A proline at the start of a strand, with a methionine nearby, gave this site a small hydrophobic patch among largely polar and charged side chains. The target was a peptidase A2 domain-containing protein from Rotaria sp. Silwood2, possibly just one domain of it, and the binder was a nanobody. Every structure and binding outcome described here was computed, and none was measured.

Target sequence: MKTMIDSGSDDSFISPEALAKISPQPIMHPTNKDFQAMNGTQVVVSGYVILTIAFAKNLSDEIIYVSLQTNIDLLLGQTWIQKHQAILNCKDQCVTIMTGNGPRSIRYIPAYDNNSGDTCQQYNIRLVNDITIKS

Starting nanobody, numbered sequentially rather than by an antibody scheme: QVQLQESGGGLVQAGGSLRLSCAASGRTDGIHVMGWFRQAPGTEREFVAAIIRSIGVRYYADSVKGRFTISIDKAKNTVYLQMNSLKPEDTAVYYCAAMVALTPLSDKIYWGQGTQVTVSS

Here is the predicted structure of the unmutated complex.
């Protein structure tokens, strides 16, 4: 799943298109939380899902809001970055997170964005749905 | 492909200090993170401290924060663990670890042979 890690977003989001590809489909939960893009426009969300995300072989359950109008399947925001103590190392093209078994790193493909030179595109985050939630 | 050699372990009284060293040799150019784990008899190996080689970001287990300091000499491919205010519960075999950043096709952690640290009360 094509993922962006973005310190400019407070919360994490999945596109409706990417969500539709998850099998079995996760349960959608309602939300009254309002979101704004960095330009101040309202971001409309359909709700949130709880997804088990495998990042660097570390499994974690994440609250993911459904509303992305981008080419990115999954956006991991500041809440995720802080939870996992994530470090975007563009010099080495790696993302490192802190896990219960120490830090783990994965390599990514740099994204070029004329408006954001510090945005790094994350490669190969595997979603694990429902199996981990029921244990 | 990567060899890790620890040194600096030994016997020390509670409240004392030790400095562990770990020299990496072989194909070291892919190593992204270096660090230390420890294992006491009858327990699982647990994380102690780590450092990202290129940018110097450091990580510590909660049990050692404020007492242990990790550092690196990149020219020698050597990582150090300064252990201060040692407690009997710090008694363990300490293992150096070197980690290559994961790709979708591989992950690799290299381990040293371990060095014994014994803290007497």
């Amino acid at each position: 799943m094509k993922t962006m890690i973005d310190s400019g977003s407070d919360d994490s989001f999945i596109s409706p298109e990417a969500l539709a590809k998850i099998s079995p489909q996760p349960i959608m939960h309602p939300t009254n939380k309002d979101f704004q893009a960095m330009n101040g426009t309202q971001v409309v969300v359909s709700g949130y899902v709880i997804l088990t995300i495998a990042f660097a072989k570390n499994l974690s359950d994440e609250i993911i809001y459904v509303s992305l109008q981008t080419n990115i399947d999954l956006l991991l925001g500041q809440t995720w970055i802080q939870k996992h103590q994530a470090i975007l190392n563009c010099k080495d093209q790696c993302v490192t997170i802190m896990t219960g078994n120490g830090p783990r790193s994965i390599r990514y493909i740099p994204a070029y964005d004329n408006n954001s030179g510090d945005t790094c595109q994350q490669y190969n985050i595997r979603l694990v749905n429902d199996i981990t939630i029921k244990s | 492909q990567v060899q890790l050699q620890e040194s600096g372990g030994g016997l020390v009284q509670a409240g004392g200090s030790l400095r562990l060293s770990c020299a990496a040799s072989g194909r070291t150019d892919g190593i992204h993170v270096m660090g230390w784990f420890r294992q006491a008899p009858g327990t699982e190996r647990e994380f102690v401290a780590a450092i990202i080689r290129s940018i110097g970001v450091r990580y510590y287990a909660d049990s050692v924060k404020g007492r242990f300091t990790i550092s690196i000499d990149k020219a020698k491919n050597t990582v150090y663990l300064q252990m201060n205010s040692l407690k009997p519960e710090d008694t363990a075999v300490y293992y150096c670890a070197a980690m290559v950043a994961l790709t979708p096709l591989s992950d690799k952690i290299y381990w040293g042979q371990g060095t014994q640290v014994t803290v007497s009360s």

Initially, binder F47, A50 and Y59 surrounded that proline, target P103. CDR2 also reached target N89, D92 and T96, while CDR3 ran along target S105 to R107. Each mutant was made from the incumbent, the best design up to that point, and compared with it.

## Mutant 1

A50→V/I55→L/Y59→W/D107→V was predicted to impair binding severely. In the incumbent, A50 and Y59 lay against target P103, I55 touched target N89, and D107 formed a salt bridge with target K57. No reliable pose emerged, so crowding at the proline and loss of the charge were only possible causes.

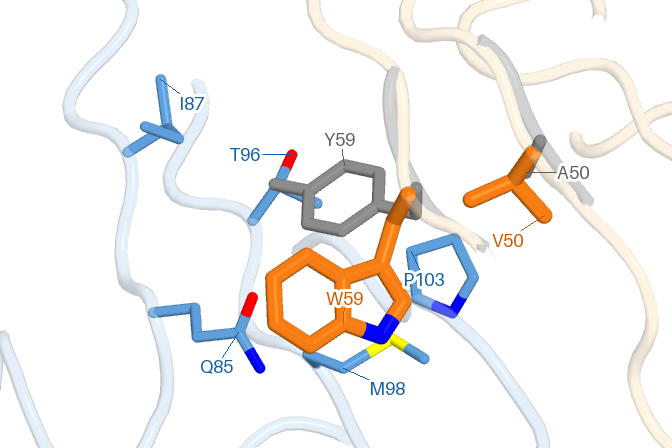
Y59→W/A50→V laid onto the earlier pose near target T96, M98 and P103, with old side chains gray, new ones orange and target residues blue. These views use one predicted model apiece and draw its polar contacts as dashes; the text goes by what most predictions agree on, which may be fewer bonds.

## Mutant 2

With I52→Y/Y59→H/L102→E/P104→R, predicted affinity was far lower. Binder I52 had rested on target T96, and L102 on target A56 and I106. The mutant could not be placed with confidence, but a glutamate may have been costly beside those nonpolar side chains.

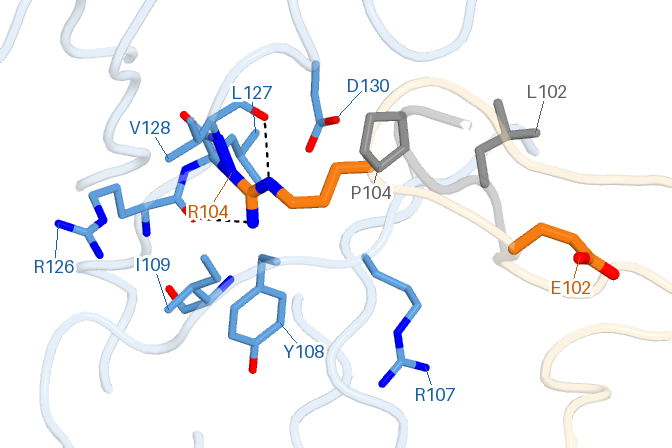
L102→E/P104→R near target R107, V128 and D130.

## Mutant 3

Computed binding went down with L102→H/D107→N. Binder L102 had made backbone hydrogen bonds with target S105 and R107, whereas histidine only grazed R107. The asparagine bonded to the backbone of target S105 in place of the salt bridge to target K57, and binder K74 came near the like-charged target K91. Together these suggested a looser CDR3 hold.

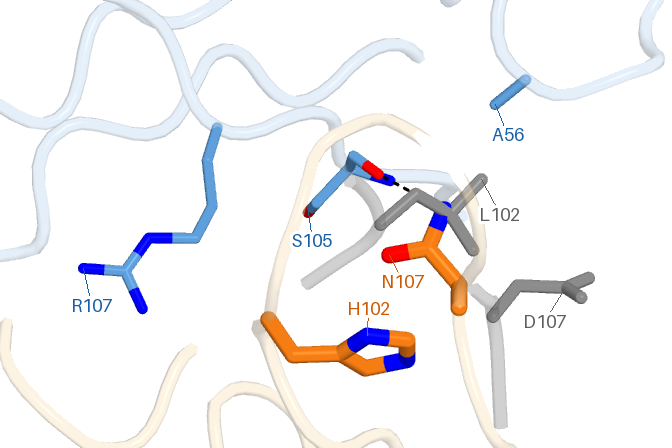
L102→H/D107→N near target A56, S105 and R107, with the old binder laid onto the new pose.

## Mutant 4

Y59→N/A101→Y left predicted binding essentially unchanged. The asparagine still met target M98 and P103 but no longer T96. The new tyrosine lay on target C94 and R107, where alanine had met target S105 and I106. Gains and losses may have cancelled, and the starting design remained the incumbent.

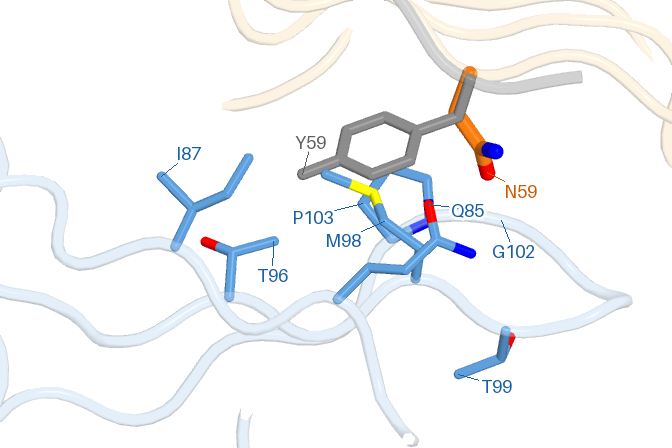
Y59→N beside target T96, M98 and P103.

## Mutant 5

I52→S/S54→L/A101→G/P104→S was computed to be strongly unfavorable and yielded no dependable pose. Binder S54 had hydrogen-bonded to target N89 and D92, which a leucine side chain cannot do. Serine also offered less nonpolar surface to target T96 than isoleucine had, and either loss could have mattered.

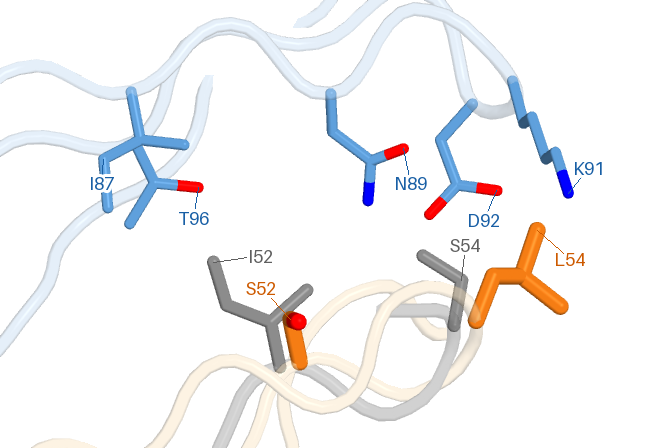
I52→S/S54→L near target N89, D92 and T96.

## Mutant 6

After Y59→D/D107→E, predicted binding was greatly reduced. The new contacts were uncertain. Aspartate put a charge where tyrosine had covered target M98 and P103, plausibly a poor match, though the longer glutamate might also have disturbed the pairing with target K57.

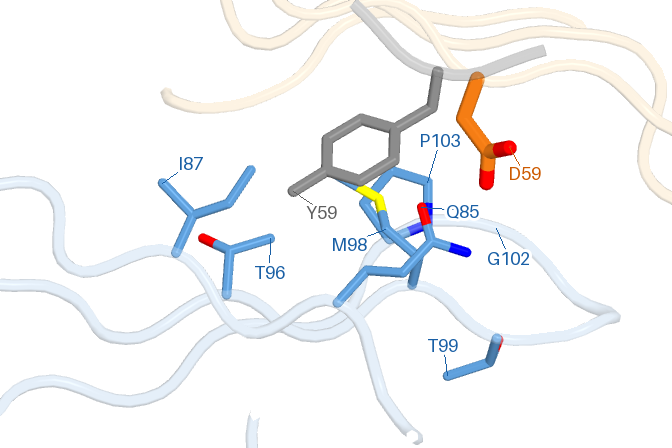
Y59→D near target M98 and P103.

## Mutant 7

A50→S/I52→A/A101→V/P104→Y gave much lower predicted affinity. No trustworthy pose showed why. Trimming I52 may have left a gap over target T96, while serine introduced a polar group where alanine had met target P103.

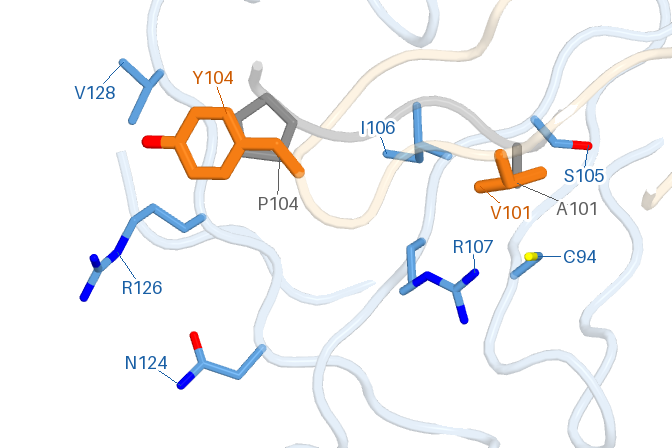
A101→V/P104→Y near target C94, R107 and V128.

## Mutant 8

For A50→G/I52→F/A101→W/I109→V, computed binding went down sharply. The binder lost a methyl group facing target P103 and gained large rings at positions that had faced target T96, S105 and I106. A shape mismatch was plausible, but the pose was too uncertain to confirm it.

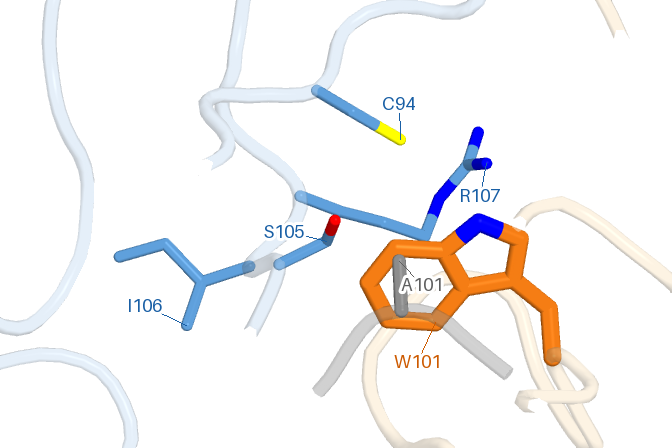
A101→W laid onto the earlier pose beside target C94, S105, I106 and R107.

## Mutant 9

V33→Y/S54→G/Y59→F/T103→V was predicted to impair binding, and its placement was unresolved. Glycine removed the hydroxyl from a position that had bonded to target N89 and D92. Tyrosine may also have been too bulky where V33 had just brushed target P103 and S105.

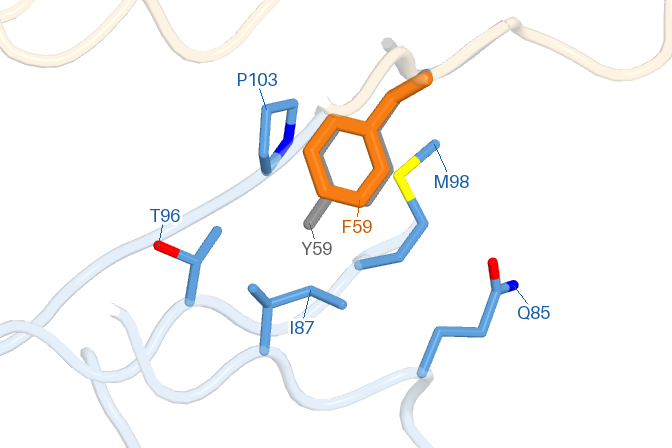
Y59→F beside target T96, M98 and P103.

## Mutant 10

A50→S/I52→D/S54→L/L102→N was computed to be highly unfavorable. Nonpolar side chains that had faced target P103, T96 and I106 became polar, while the serine bonded to target N89 and D92 became nonpolar. This reversal probably mismatched the surface, although no convincing complex was obtained.

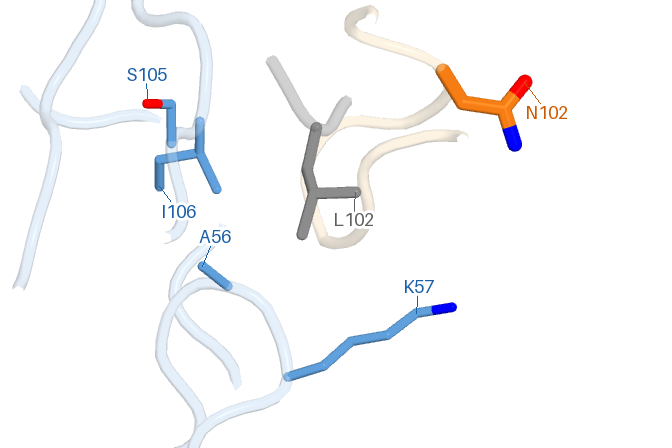
L102→N laid onto the earlier pose near target A56, K57, S105 and I106.

## Mutant 11

G30→S/V33→I was predicted to improve binding. Isoleucine settled against target P103, which valine had scarcely reached, although binder H32 lost its hydrogen bond to target T96. Binder position 30 had no consistent contact before or after, so added packing on the proline was the likelier explanation, though it was not tested alone. Both replacements were carried forward in the new incumbent.

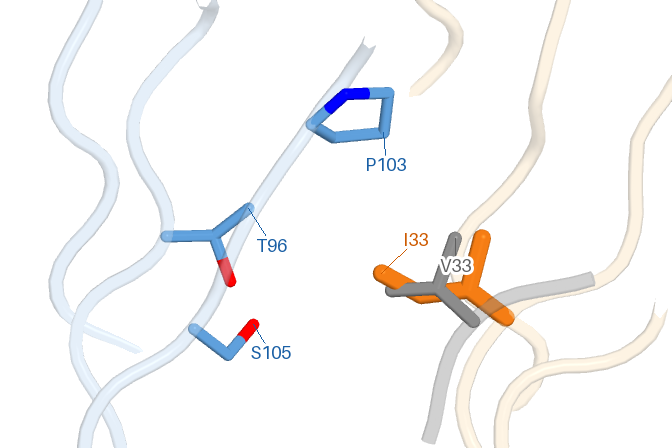
V33→I beside target T96, P103 and S105.

## Mutant 12

With H32→Q/I55→V/L102→F/T103→N, predicted binding was about the same. Phenylalanine spread over target A56, K57, I106 and D130, and valine kept the contact with target N89. Glutamine touched target D92 but lacked histidine's hydrogen bonds to target D92 and S105, perhaps offsetting the added packing. None of these replacements was kept.

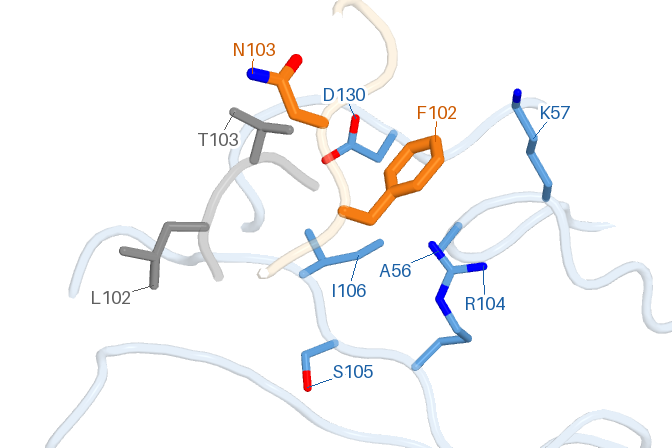
L102→F/T103→N near target A56, K57, I106 and D130, with the old binder laid onto the new pose.

## Mutant 13

S54→D/D107→Y made predicted affinity far lower, with no reliable pose. Aspartate could have repelled target D92, a hydrogen-bond partner of the serine. Tyrosine could not supply the salt bridges that the incumbent's D107 made with target K57 and R104.

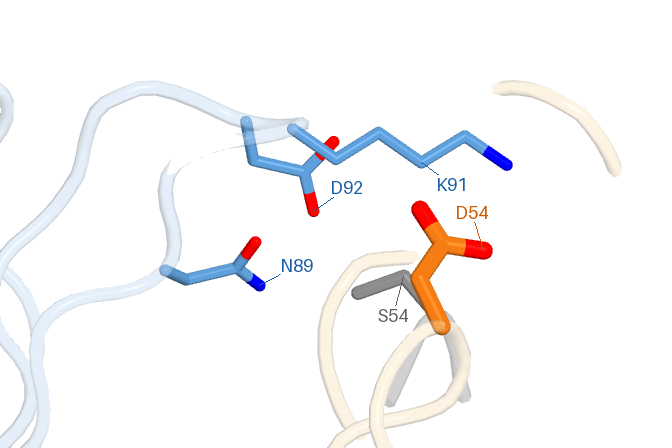
S54→D near target N89, K91 and D92.

## Mutant 14

I33→K/P104→A reduced predicted binding by a wide margin. Binder I33 had rested on target P103, and binder P104 on target I106. The mutant's contacts could not be established, but a charge beside the target proline or a more flexible CDR3 might have been responsible.

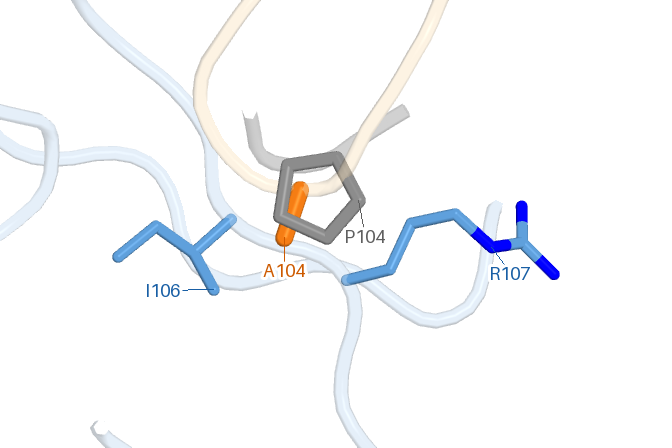
P104→A laid onto the earlier pose beside target I106 and R107.

## Mutant 15

With A101→L/L102→Q, computed binding went up. A101 had no stable contact in the incumbent, whereas leucine reached target C94, S105 and R107. Glutamine only skimmed target R107, which L102 had touched and hydrogen-bonded, and binder D107 lost its salt bridge with target K57. The new leucine's packing seemed to outweigh these losses, though neither replacement was tried alone. This mutant became the incumbent.

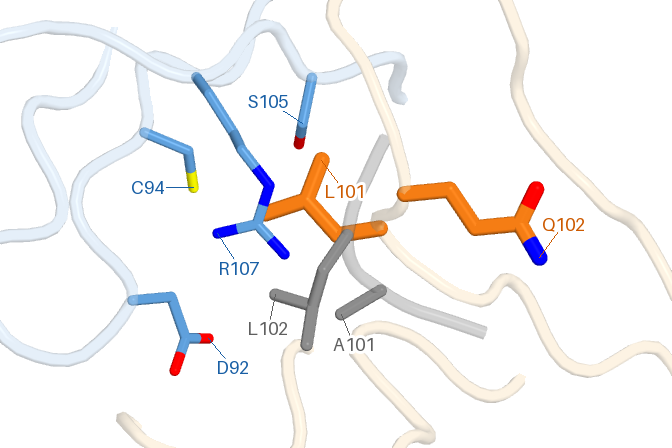
A101→L/L102→Q near target C94, S105 and R107.

## Mutant 16

H32→N/M99→N/P104→K/L105→G was computed to be favorable. Binder N32 preserved the hydrogen bonds to target D92 and S105. N99 bonded to the backbone of target P103, and G105 made a backbone hydrogen bond to target D130, both replacing marginal contacts. K104 gave up proline's contact with target V128 and hardly reached the target.

Nearby, binder S106 now met target A56, and binder D107 gained packing and a backbone hydrogen bond with target R104. Glycine may have let CDR3 settle closer, but the credit could not be divided. All four replacements were kept.

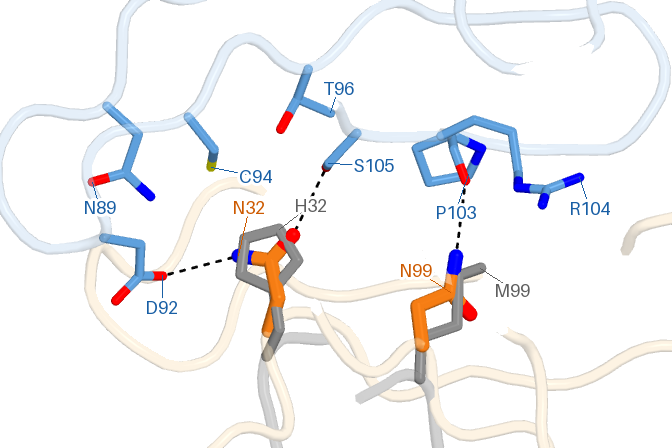
H32→N/M99→N near target D92, P103 and S105.

## The resulting design

Mutant 16 was the best design overall. It carried G30→S/H32→N/V33→I/M99→N/A101→L/L102→Q/P104→K/L105→G, and its predicted affinity was far higher than that of the start, although its interface was modelled with only moderate confidence.

Final sequence: QVQLQESGGGLVQAGGSLRLSCAASGRTDSINIMGWFRQAPGTEREFVAAIIRSIGVRYYADSVKGRFTISIDKAKNTVYLQMNSLKPEDTAVYYCAANVLQTKGSDKIYWGQGTQVTVSS

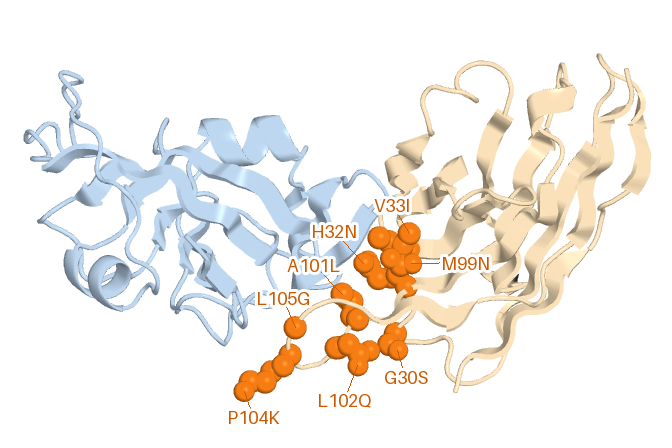
The whole final complex, with the target pale blue, the binder pale orange and side chains that differ from the start as orange spheres.

The predictions favored a close-fitting, largely nonpolar cover over target P103 and M98, supplied by binder I33, F47, A50 and Y59, with I52 on target T96. Asparagine was tolerated at binder position 59 in one combination. At target N89, D92 and S105, they favored neutral hydrogen-bonding side chains: serine at binder position 54 and asparagine or histidine at 32.

In CDR3, the favored arrangement put L101 against target C94 and R107, with N99, Q102 and G105 making hydrogen bonds that involved backbone atoms. Binder position 102 did not have to stay hydrophobic. Binder D107 ended up engaging target R104 and S105, and its original pairing with target K57 appeared dispensable.

Every mutant that replaced binder A50, I52, S54 or D107 had lower predicted affinity, though each also carried other replacements. Within that limit, the predictions favored keeping those four residues and avoiding charges against the proline patch or an acid beside target D92.